# Fitting an antibody to a helical face of H-NS/StpA-binding protein 2

How does a binder cover a surface where charged and oily groups lie side by side? Burying a charge costs it the water around it, while nonpolar groups need a close fit. The site on H-NS/StpA-binding protein 2 from Serratia posed this problem, with acids, tyrosines, leucines and an arginine sharing one largely helical face.

The target sequence: MTSTIDYLMTFRKCSSLDSLEKVYDKLNYSLTDDNEMSNMYRAADHRRAELVSGKLFDLGRVPKSLWAQVL

The starting antibody Fv: VH: QVQLVQSGAEVKKPGASVKVSCKAFGYGSGHSDTHWVRQAPGQGLEWVGWIKLFSGRTNYAQKFQGRVTMTRDTSISTAYMELSRLRSDDTAVYYCARFRPNSRRLDIWGQGTMVTVSS VL: DIQMTQSPSSVSASVGDRVTIACRASESISNYLNWYQQRPGKAPQLLIYAASNLQSGVPSRFSGSGSGTDFTLTINSLQPEDFATYYCQQNKNDRYTFGGGTKLEIK

Predicted starting complex, target first:
Amino acid sequence: MTSTIDYLMTFRKCSSLDSLEKVYDKLNYSLTDDNEMSNMYRAADHRRAELVSGKLFDLGRVPKSLWAQVL
Amino acid sequence: QVQLVQSGAEVKKPGASVKVSCKAFGYGSGHSDTHWVRQAPGQGLEWVGWIKLFSGRTNYAQKFQGRVTMTRDTSISTAYMELSRLRSDDTAVYYCARFRPNSRRLDIWGQGTMVTVSS
Amino acid sequence: DIQMTQSPSSVSASVGDRVTIACRASESISNYLNWYQQRPGKAPQLLIYAASNLQSGVPSRFSGSGSGTDFTLTINSLQPEDFATYYCQQNKNDRYTFGGGTKLEIK
Repeated sequence: MTSTIDYLMTFRKCSSLDSLEKVYDKLNYSLTDDNEMSNMYRAADHRRAELVSGKLFDLGRVPKSLWAQVL
Repeated sequence: QVQLVQSGAEVKKPGASVKVSCKAFGYGSGHSDTHWVRQAPGQGLEWVGWIKLFSGRTNYAQKFQGRVTMTRDTSISTAYMELSRLRSDDTAVYYCARFRPNSRRLDIWGQGTMVTVSS
Repeated sequence: DIQMTQSPSSVSASVGDRVTIACRASESISNYLNWYQQRPGKAPQLLIYAASNLQSGVPSRFSGSGSGTDFTLTINSLQPEDFATYYCQQNKNDRYTFGGGTKLEIK
């Protein structure tokens, strides 16, 4: 089962929100295991926060305010 | 496992707007694409549209273009549907449903929200 | 949009009967068709996905078949809890559509 950090390394190849979304959509449509999907989802949120903030974070260190979509 | 809980029933006058919420509970729930489906009393199911919770991208049935807006707040795992310029034929139960992309199915449904539009 | 036509619109049957419900798409949708059951006063529940696959927890008396434009839902040996309305739904494209429904009533 691919880990959250493995998915994050994949998503870190994306330098824009648009490219992140395309990779996310492909994975979201192809994965079947709920635990693996959860790992992928966590990594996608992490990378979105990185792209929005312009900073990299260690896994688990993203400020909570950056997990949310713009309200 | 995953559960969708919708906001309570609404009574509105013609011309008003309504905003229905759909909060997801359980494993991985904040990222699933959400569909909205309505059912007028005694009638069949009618697809309203979908929202991709990750991106916020939407797609609406042609009938609702210009009157429906779907939004989300991923921090609280909640999808929203707002329908404006209400008329009496918008009276229906509005359902949200989780989309499973790997088999294109709506496998978890909310309990429904009755919206009644009357003068 | 892809139009979905269900027939019949209603059917009366007895416990133990075999019932077949048809759904036709206005263009080929391959196997991108789901079936849902809705009991009175309840939210819909998924029965069949990808034309023929049973959702987890669905009794084996339900089966789906077809591809392209013509699809069927079959219920063998009807039980009292099967008296409900059944909907097909295409999911080939981004603009999902439901059939008009088939109401299954006790005879």

The structures were computed, not measured, as was every verdict on whether a substitution strengthened, weakened or maintained binding. Numbering is sequential along each chain and follows no antibody scheme. Each variant was made from, and compared with, the best design so far, called the parent.

## Heavy-chain Gly28 to Pro and Phe99 to Tyr

The predicted effect of heavy-chain Gly28 to Pro with Phe99 to Tyr was neutral. The glycine had grazed target Tyr41, whereas proline rested against target Ser38, and neither ring at position 99 made lasting contact. Elsewhere, heavy-chain Asn102 gained a hydrogen bond to the backbone of target Leu31, while heavy-chain Tyr27 left target Asn35, perhaps an even trade. The parent was retained.

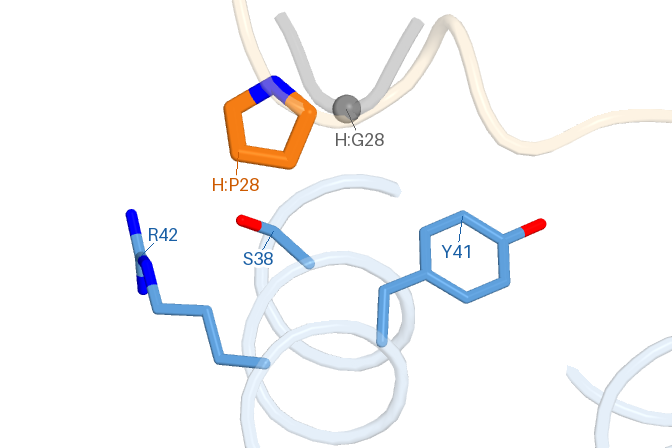
Heavy-chain Gly28 to Pro near target Ser38, Tyr41 and Arg42, with the old residue gray, the new one orange and the target blue. Dashes in these pictures mark polar contacts in a single prediction; the text goes by what most predictions agree on, which may be fewer bonds.

## Heavy-chain Thr34 to Ile and light-chain Arg95 to Pro

Heavy-chain Thr34 to Ile with light-chain Arg95 to Pro was expected to enhance affinity. Neither position held the target before or after, so direct contacts did not explain the gain. Heavy-chain Tyr27 exchanged packing on target Asp34 and Asn35 for a hydrogen bond to Ser38, and heavy-chain Asn102 settled against target Tyr29, suggesting that the loops had adjusted. Both substitutions were carried forward.

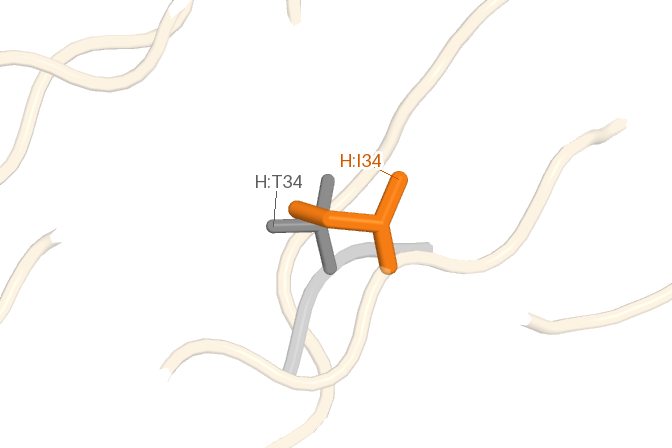
Heavy-chain Thr34 to Ile, with no target residue near enough to draw.

## Heavy-chain Ser55 to Asp, Arg57 to Gln, Phe99 to Leu and Arg104 to Ser

A variant with heavy-chain Ser55 to Asp, Arg57 to Gln, Phe99 to Leu and Arg104 to Ser was predicted to bind far more weakly, and could not be placed reliably. In the parent, Ser55 hydrogen-bonded to target Glu21 and Arg57 formed a salt bridge with it, while the other replaced residues only brushed target Tyr29. Removing a positive partner and adding an acid beside that glutamate plausibly caused repulsion. The variant was dropped.

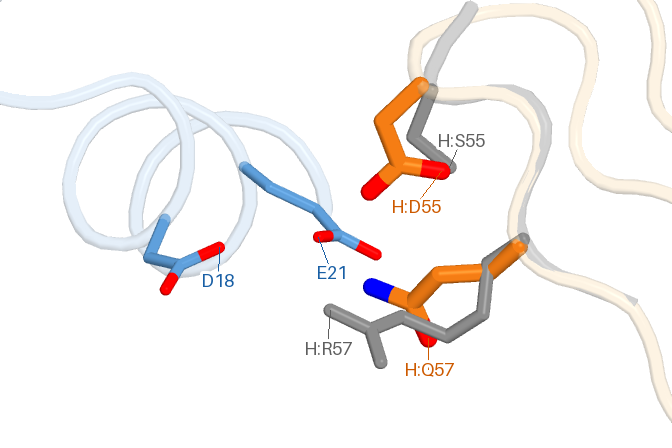
Heavy-chain Ser55 to Asp and Arg57 to Gln, overlaid on the parent's pose near target Asp18 and Glu21.

## Heavy-chain Gly28 to Asn and Leu53 to Met

Heavy-chain Gly28 to Asn with Leu53 to Met was computed to be favorable. The old residues had skimmed target Tyr41 and Arg48, respectively, and the new ones made no persistent contact, so the benefit was probably indirect. Heavy-chain Phe99 and Arg104 now packed against target Tyr29, and heavy-chain His31 gained a backbone hydrogen bond with target Asn28, although heavy-chain Tyr27 released target Ser38. This variant became the parent.

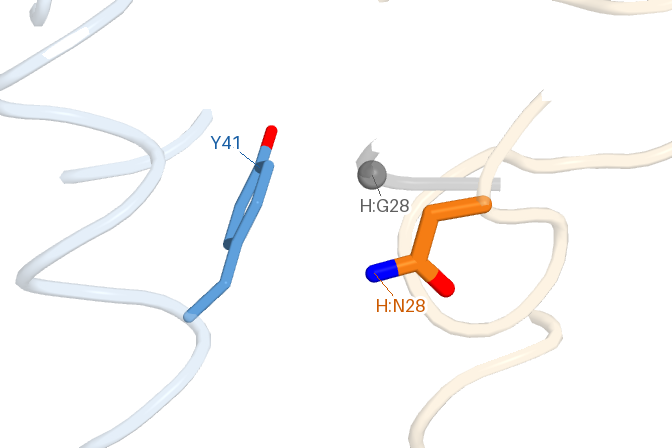
Heavy-chain Gly28 to Asn near target Tyr41.

## Heavy-chain Ser55 to Lys and Arg104 to Ile

For heavy-chain Ser55 to Lys with Arg104 to Ile, the predicted effect was strongly negative. Serine had bonded to target Glu21, and arginine had lain against target Tyr29. Lysine beside a glutamate might seem attractive, but no trustworthy complex emerged. Either substitution could have been responsible, and neither was kept.

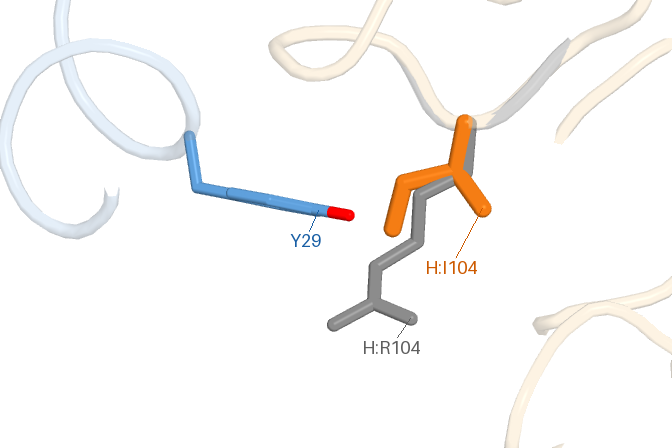
Heavy-chain Arg104 to Ile, overlaid on the parent's pose beside target Tyr29.

## Heavy-chain Gly30 to Asn and Pro101 to Ile

Heavy-chain Gly30 to Asn with Pro101 to Ile was expected to reduce affinity greatly. Position 30 stayed peripheral, and isoleucine, like proline, met target Asn28 and Tyr29. However, the antibody shifted, and heavy-chain Lys52 lost its salt bridge to target Asp25. Glycine permits unusual backbone angles and proline restricts them, so either replacement may have reshaped a loop. The parent stood.

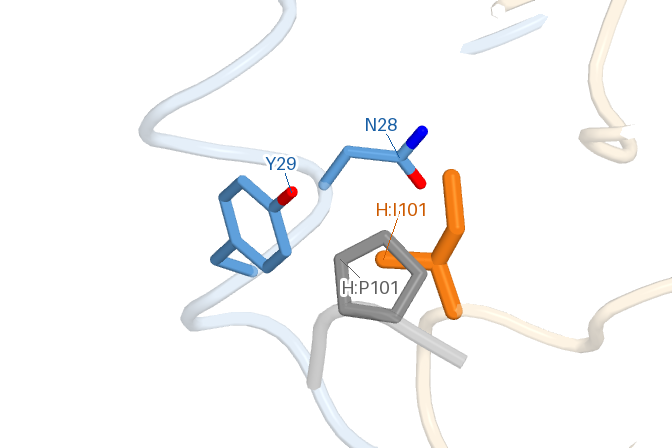
Heavy-chain Pro101 to Ile beside target Asn28 and Tyr29.

## Heavy-chain Phe54 to Val and Arg104 to Phe

Pairing heavy-chain Phe54 to Val with Arg104 to Phe was computed to be highly unfavorable. The Phe54 ring had nestled among target Leu20, Tyr24, Ala44 and Arg48, a space valine was probably too small to fill. The partner of target Tyr29 at position 104 changed too, and without a dependable complex the causes remained uncertain. Both substitutions were discarded.

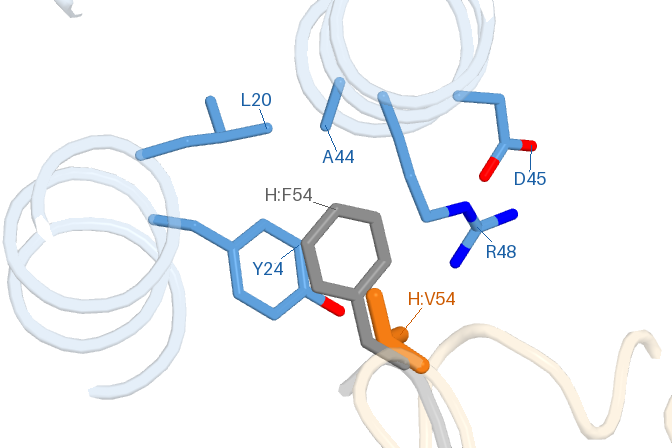
Heavy-chain Phe54 to Val, overlaid on the parent's pose among target Leu20, Tyr24, Ala44 and Arg48.

## Heavy-chain Lys52 to Leu, Ser55 to Arg, Phe99 to Met and Arg104 to Lys

With heavy-chain Lys52 to Leu, Ser55 to Arg, Phe99 to Met and Arg104 to Lys, the antibody was predicted to bind much more weakly, and its placement was unclear. Leucine could not reproduce the lysine's salt bridge to target Asp25. The other substitutions replaced partners of target Glu21 and Tyr29, so several losses may have accumulated. None was carried forward.

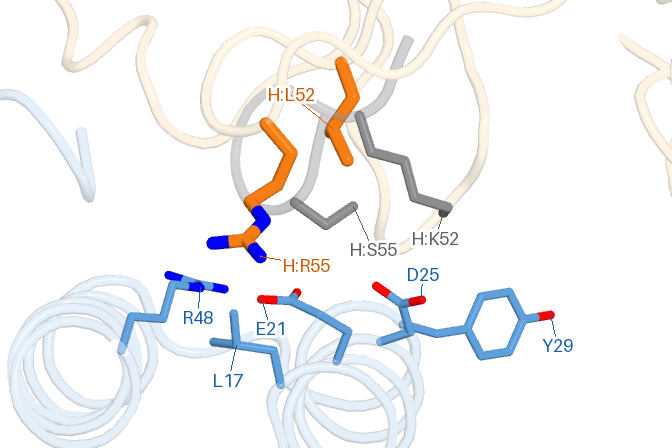
Heavy-chain Ser55 to Arg and Lys52 to Leu, with target Leu17, Glu21 and Asp25.

## Heavy-chain Phe54 to Glu and Phe99 to Asp

Heavy-chain Phe54 to Glu with Phe99 to Asp had a large negative predicted effect. The rings had packed against target Tyr24 and Tyr29, respectively, and the variant found no convincing pose. Carboxylates would likely be costly to bury on an already acidic face. The parent kept its phenylalanines.

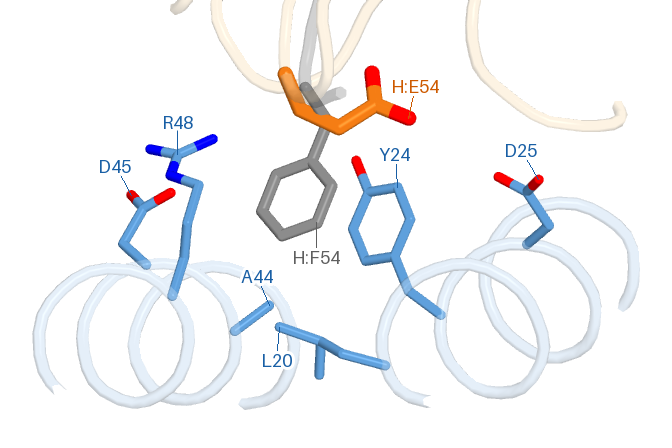
Heavy-chain Phe54 to Glu, overlaid on the parent's pose near target Tyr24, Asp25, Asp45 and Arg48.

## Heavy-chain Ser55 to Lys and light-chain Tyr96 to Phe

Heavy-chain Ser55 to Lys with light-chain Tyr96 to Phe was expected to reduce affinity sharply, and gave no reliable complex. The light-chain substitution merely removed a hydroxyl from a residue that hardly reached target Tyr29. Suspicion therefore fell on the lysine, which may have fitted poorly where serine had bonded to target Glu21, though it was not tested alone. The parent remained.

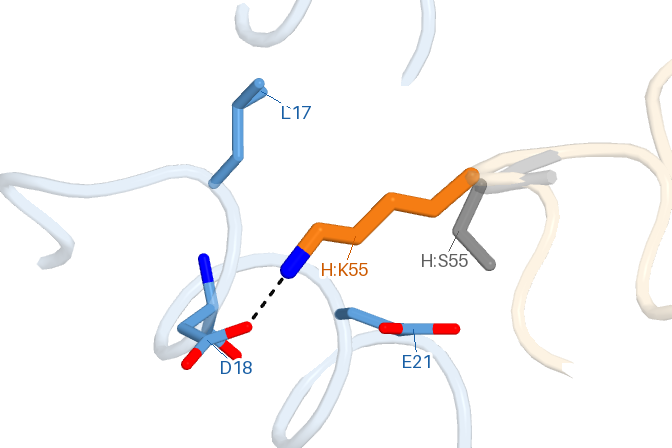
Heavy-chain Ser55 to Lys near target Leu17, Asp18 and Glu21.

## Heavy-chain His31 to Phe, Phe54 to Ile, Phe99 to Ile and Asn102 to Arg

Together, heavy-chain His31 to Phe, Phe54 to Ile, Phe99 to Ile and Asn102 to Arg were computed to be very unfavorable. In a shifted pose, Phe31 lacked histidine's side-chain hydrogen bonds to target Tyr24 and Asp45. Ile54 lost target Leu20 and the backbone bond with Arg48, and Ile99 lost target Tyr29. Arg102 reached that tyrosine and bonded to the backbone of target Ser30 instead of Leu31, but the new contacts apparently could not compensate. The variant was set aside.

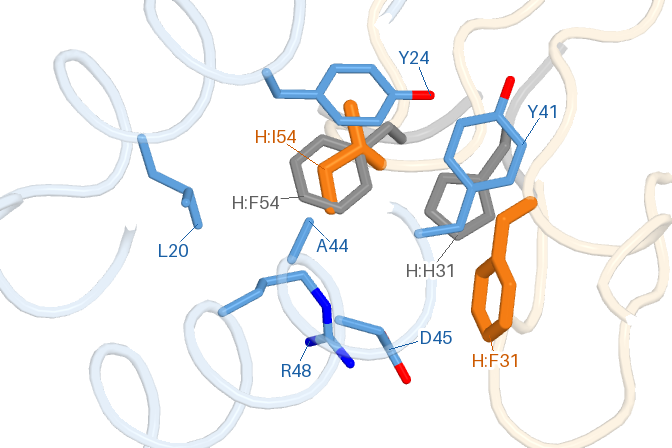
Heavy-chain Phe54 to Ile and His31 to Phe, with target Leu20, Tyr24, Tyr41, Asp45 and Arg48.

## Heavy-chain Gly30 to Leu, His31 to Val, Arg57 to His and Arg104 to Ser

Far weaker binding was predicted for heavy-chain Gly30 to Leu, His31 to Val, Arg57 to His and Arg104 to Ser. The bound arrangement was unresolved, but valine could not supply the side-chain bonds that His31 had made to target Tyr24 and Asp45. A mostly neutral histidine was also unlikely to replace the salt bridges from Arg57 to target Asp18 and Glu21. The parent was unchanged.

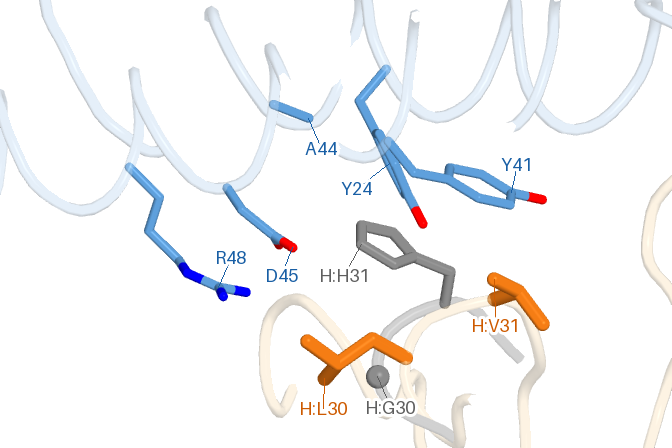
Heavy-chain His31 to Val and Gly30 to Leu, overlaid on the parent's pose near target Tyr24, Tyr41 and Asp45.

## Heavy-chain Gly30 to Asn, Arg100 to Lys and Asn102 to Ser, and light-chain Asn53 to Lys

The predicted effect of heavy-chain Gly30 to Asn, Arg100 to Lys and Asn102 to Ser with light-chain Asn53 to Lys was negative. Asn102 had hydrogen-bonded to the backbone of target Leu31, which the shorter serine only grazed. The other positions made little or no contact before or after, leaving that lost bond as a plausible cause. The substitutions were not adopted.

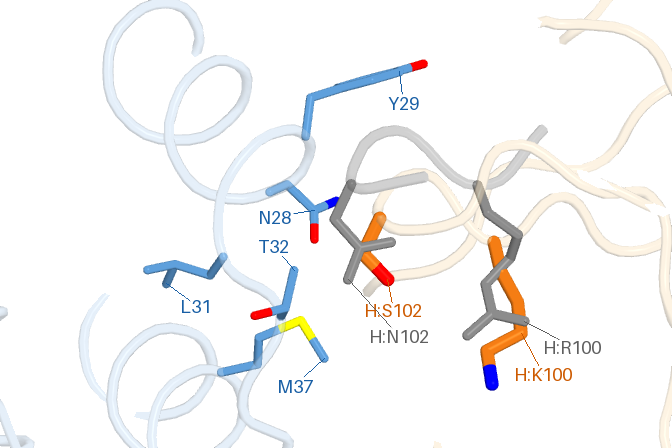
Heavy-chain Asn102 to Ser and Arg100 to Lys, with target Asn28, Tyr29, Leu31 and Met37.

## Heavy-chain Asp33 to Asn, Ser55 to Phe, Arg100 to Lys and Arg105 to Lys

A variant carrying heavy-chain Asp33 to Asn, Ser55 to Phe, Arg100 to Lys and Arg105 to Lys was predicted to bind more tightly. Phe55 gave up serine's hydrogen bond but spread across target Leu20, Glu21 and Tyr24. Heavy-chain Phe54 traded target Leu20 for Asp45, and heavy-chain Lys52 added a salt bridge to target Glu21. Broader packing may explain the gain, although the other new residues, which made no steady contact, could have helped indirectly. All four passed into the new parent.

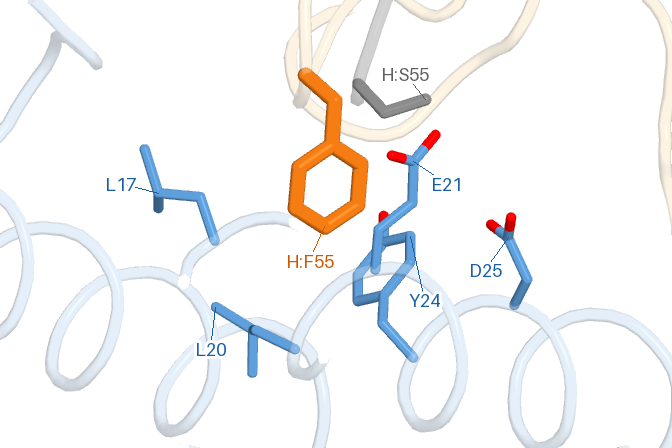
Heavy-chain Ser55 to Phe beside target Leu20, Glu21 and Tyr24.

## Heavy-chain Phe55 to His and Arg57 to His

Heavy-chain Phe55 to His with Arg57 to His was computed to be strongly unfavorable. His55 hydrogen-bonded to target Asp25 but lost Leu20 and Tyr24, while His57 offered only a hydrogen bond to target Glu21 in place of arginine's salt bridges. The antibody moved, and heavy-chain Lys52 parted from target Glu21. The new bonds seemingly could not repay the lost packing and charge pairing, and the parent was kept.

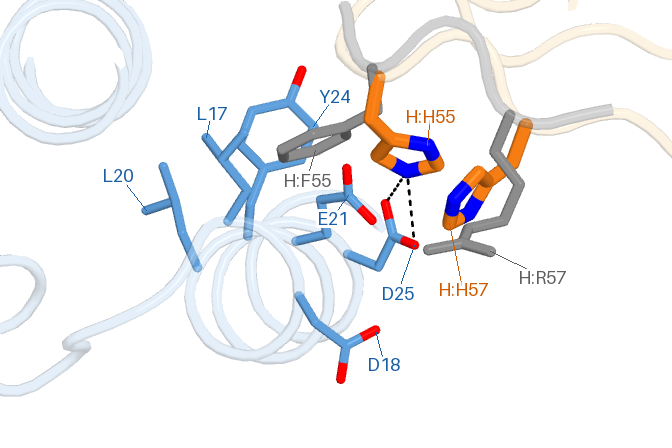
Heavy-chain Phe55 to His and Arg57 to His, with target Asp18, Leu20, Glu21, Tyr24 and Asp25.

## The resulting design and what the site asks for

The best design carried heavy-chain Gly28 to Asn, Asp33 to Asn, Thr34 to Ile, Leu53 to Met, Ser55 to Phe, Arg100 to Lys and Arg105 to Lys, plus light-chain Arg95 to Pro. It was predicted to bind far more tightly than the start, with a confidently modelled interface.

Its sequence: VH: QVQLVQSGAEVKKPGASVKVSCKAFGYNSGHSNIHWVRQAPGQGLEWVGWIKMFFGRTNYAQKFQGRVTMTRDTSISTAYMELSRLRSDDTAVYYCARFKPNSRKLDIWGQGTMVTVSS VL: DIQMTQSPSSVSASVGDRVTIACRASESISNYLNWYQQRPGKAPQLLIYAASNLQSGVPSRFSGSGSGTDFTLTINSLQPEDFATYYCQQNKNDPYTFGGGTKLEIK

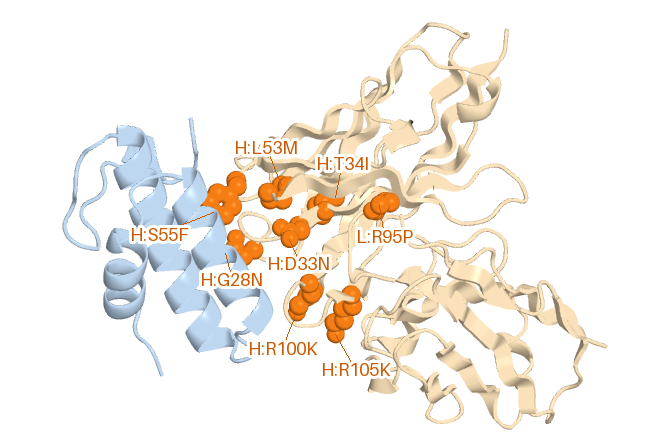
The final complex, with the target pale blue, the antibody pale orange and side chains that differ from the start as orange spheres.

The predictions favored an interface carried by the heavy-chain loops. In CDR-H2, that meant phenylalanines at 54 and 55 around target Tyr24, flanked by positive side chains at 52 and 57 for target Asp18, Glu21 and Asp25. In CDR-H1, they favored a hydrogen-bonding ring, His31, against target Tyr24, Tyr41 and Asp45. In CDR-H3, Phe99, Pro101, Asn102 and Arg104 gathered around target Tyr29, with the asparagine also reaching the target backbone.

The predictions disfavored variants with a charge of either sign at heavy-chain position 55, no ring at 54, or no positive charge at 52 or 57, although these substitutions always came with others. Overall, they favored preserving the aromatic packing and neighboring salt bridges while varying the residues that support the loops.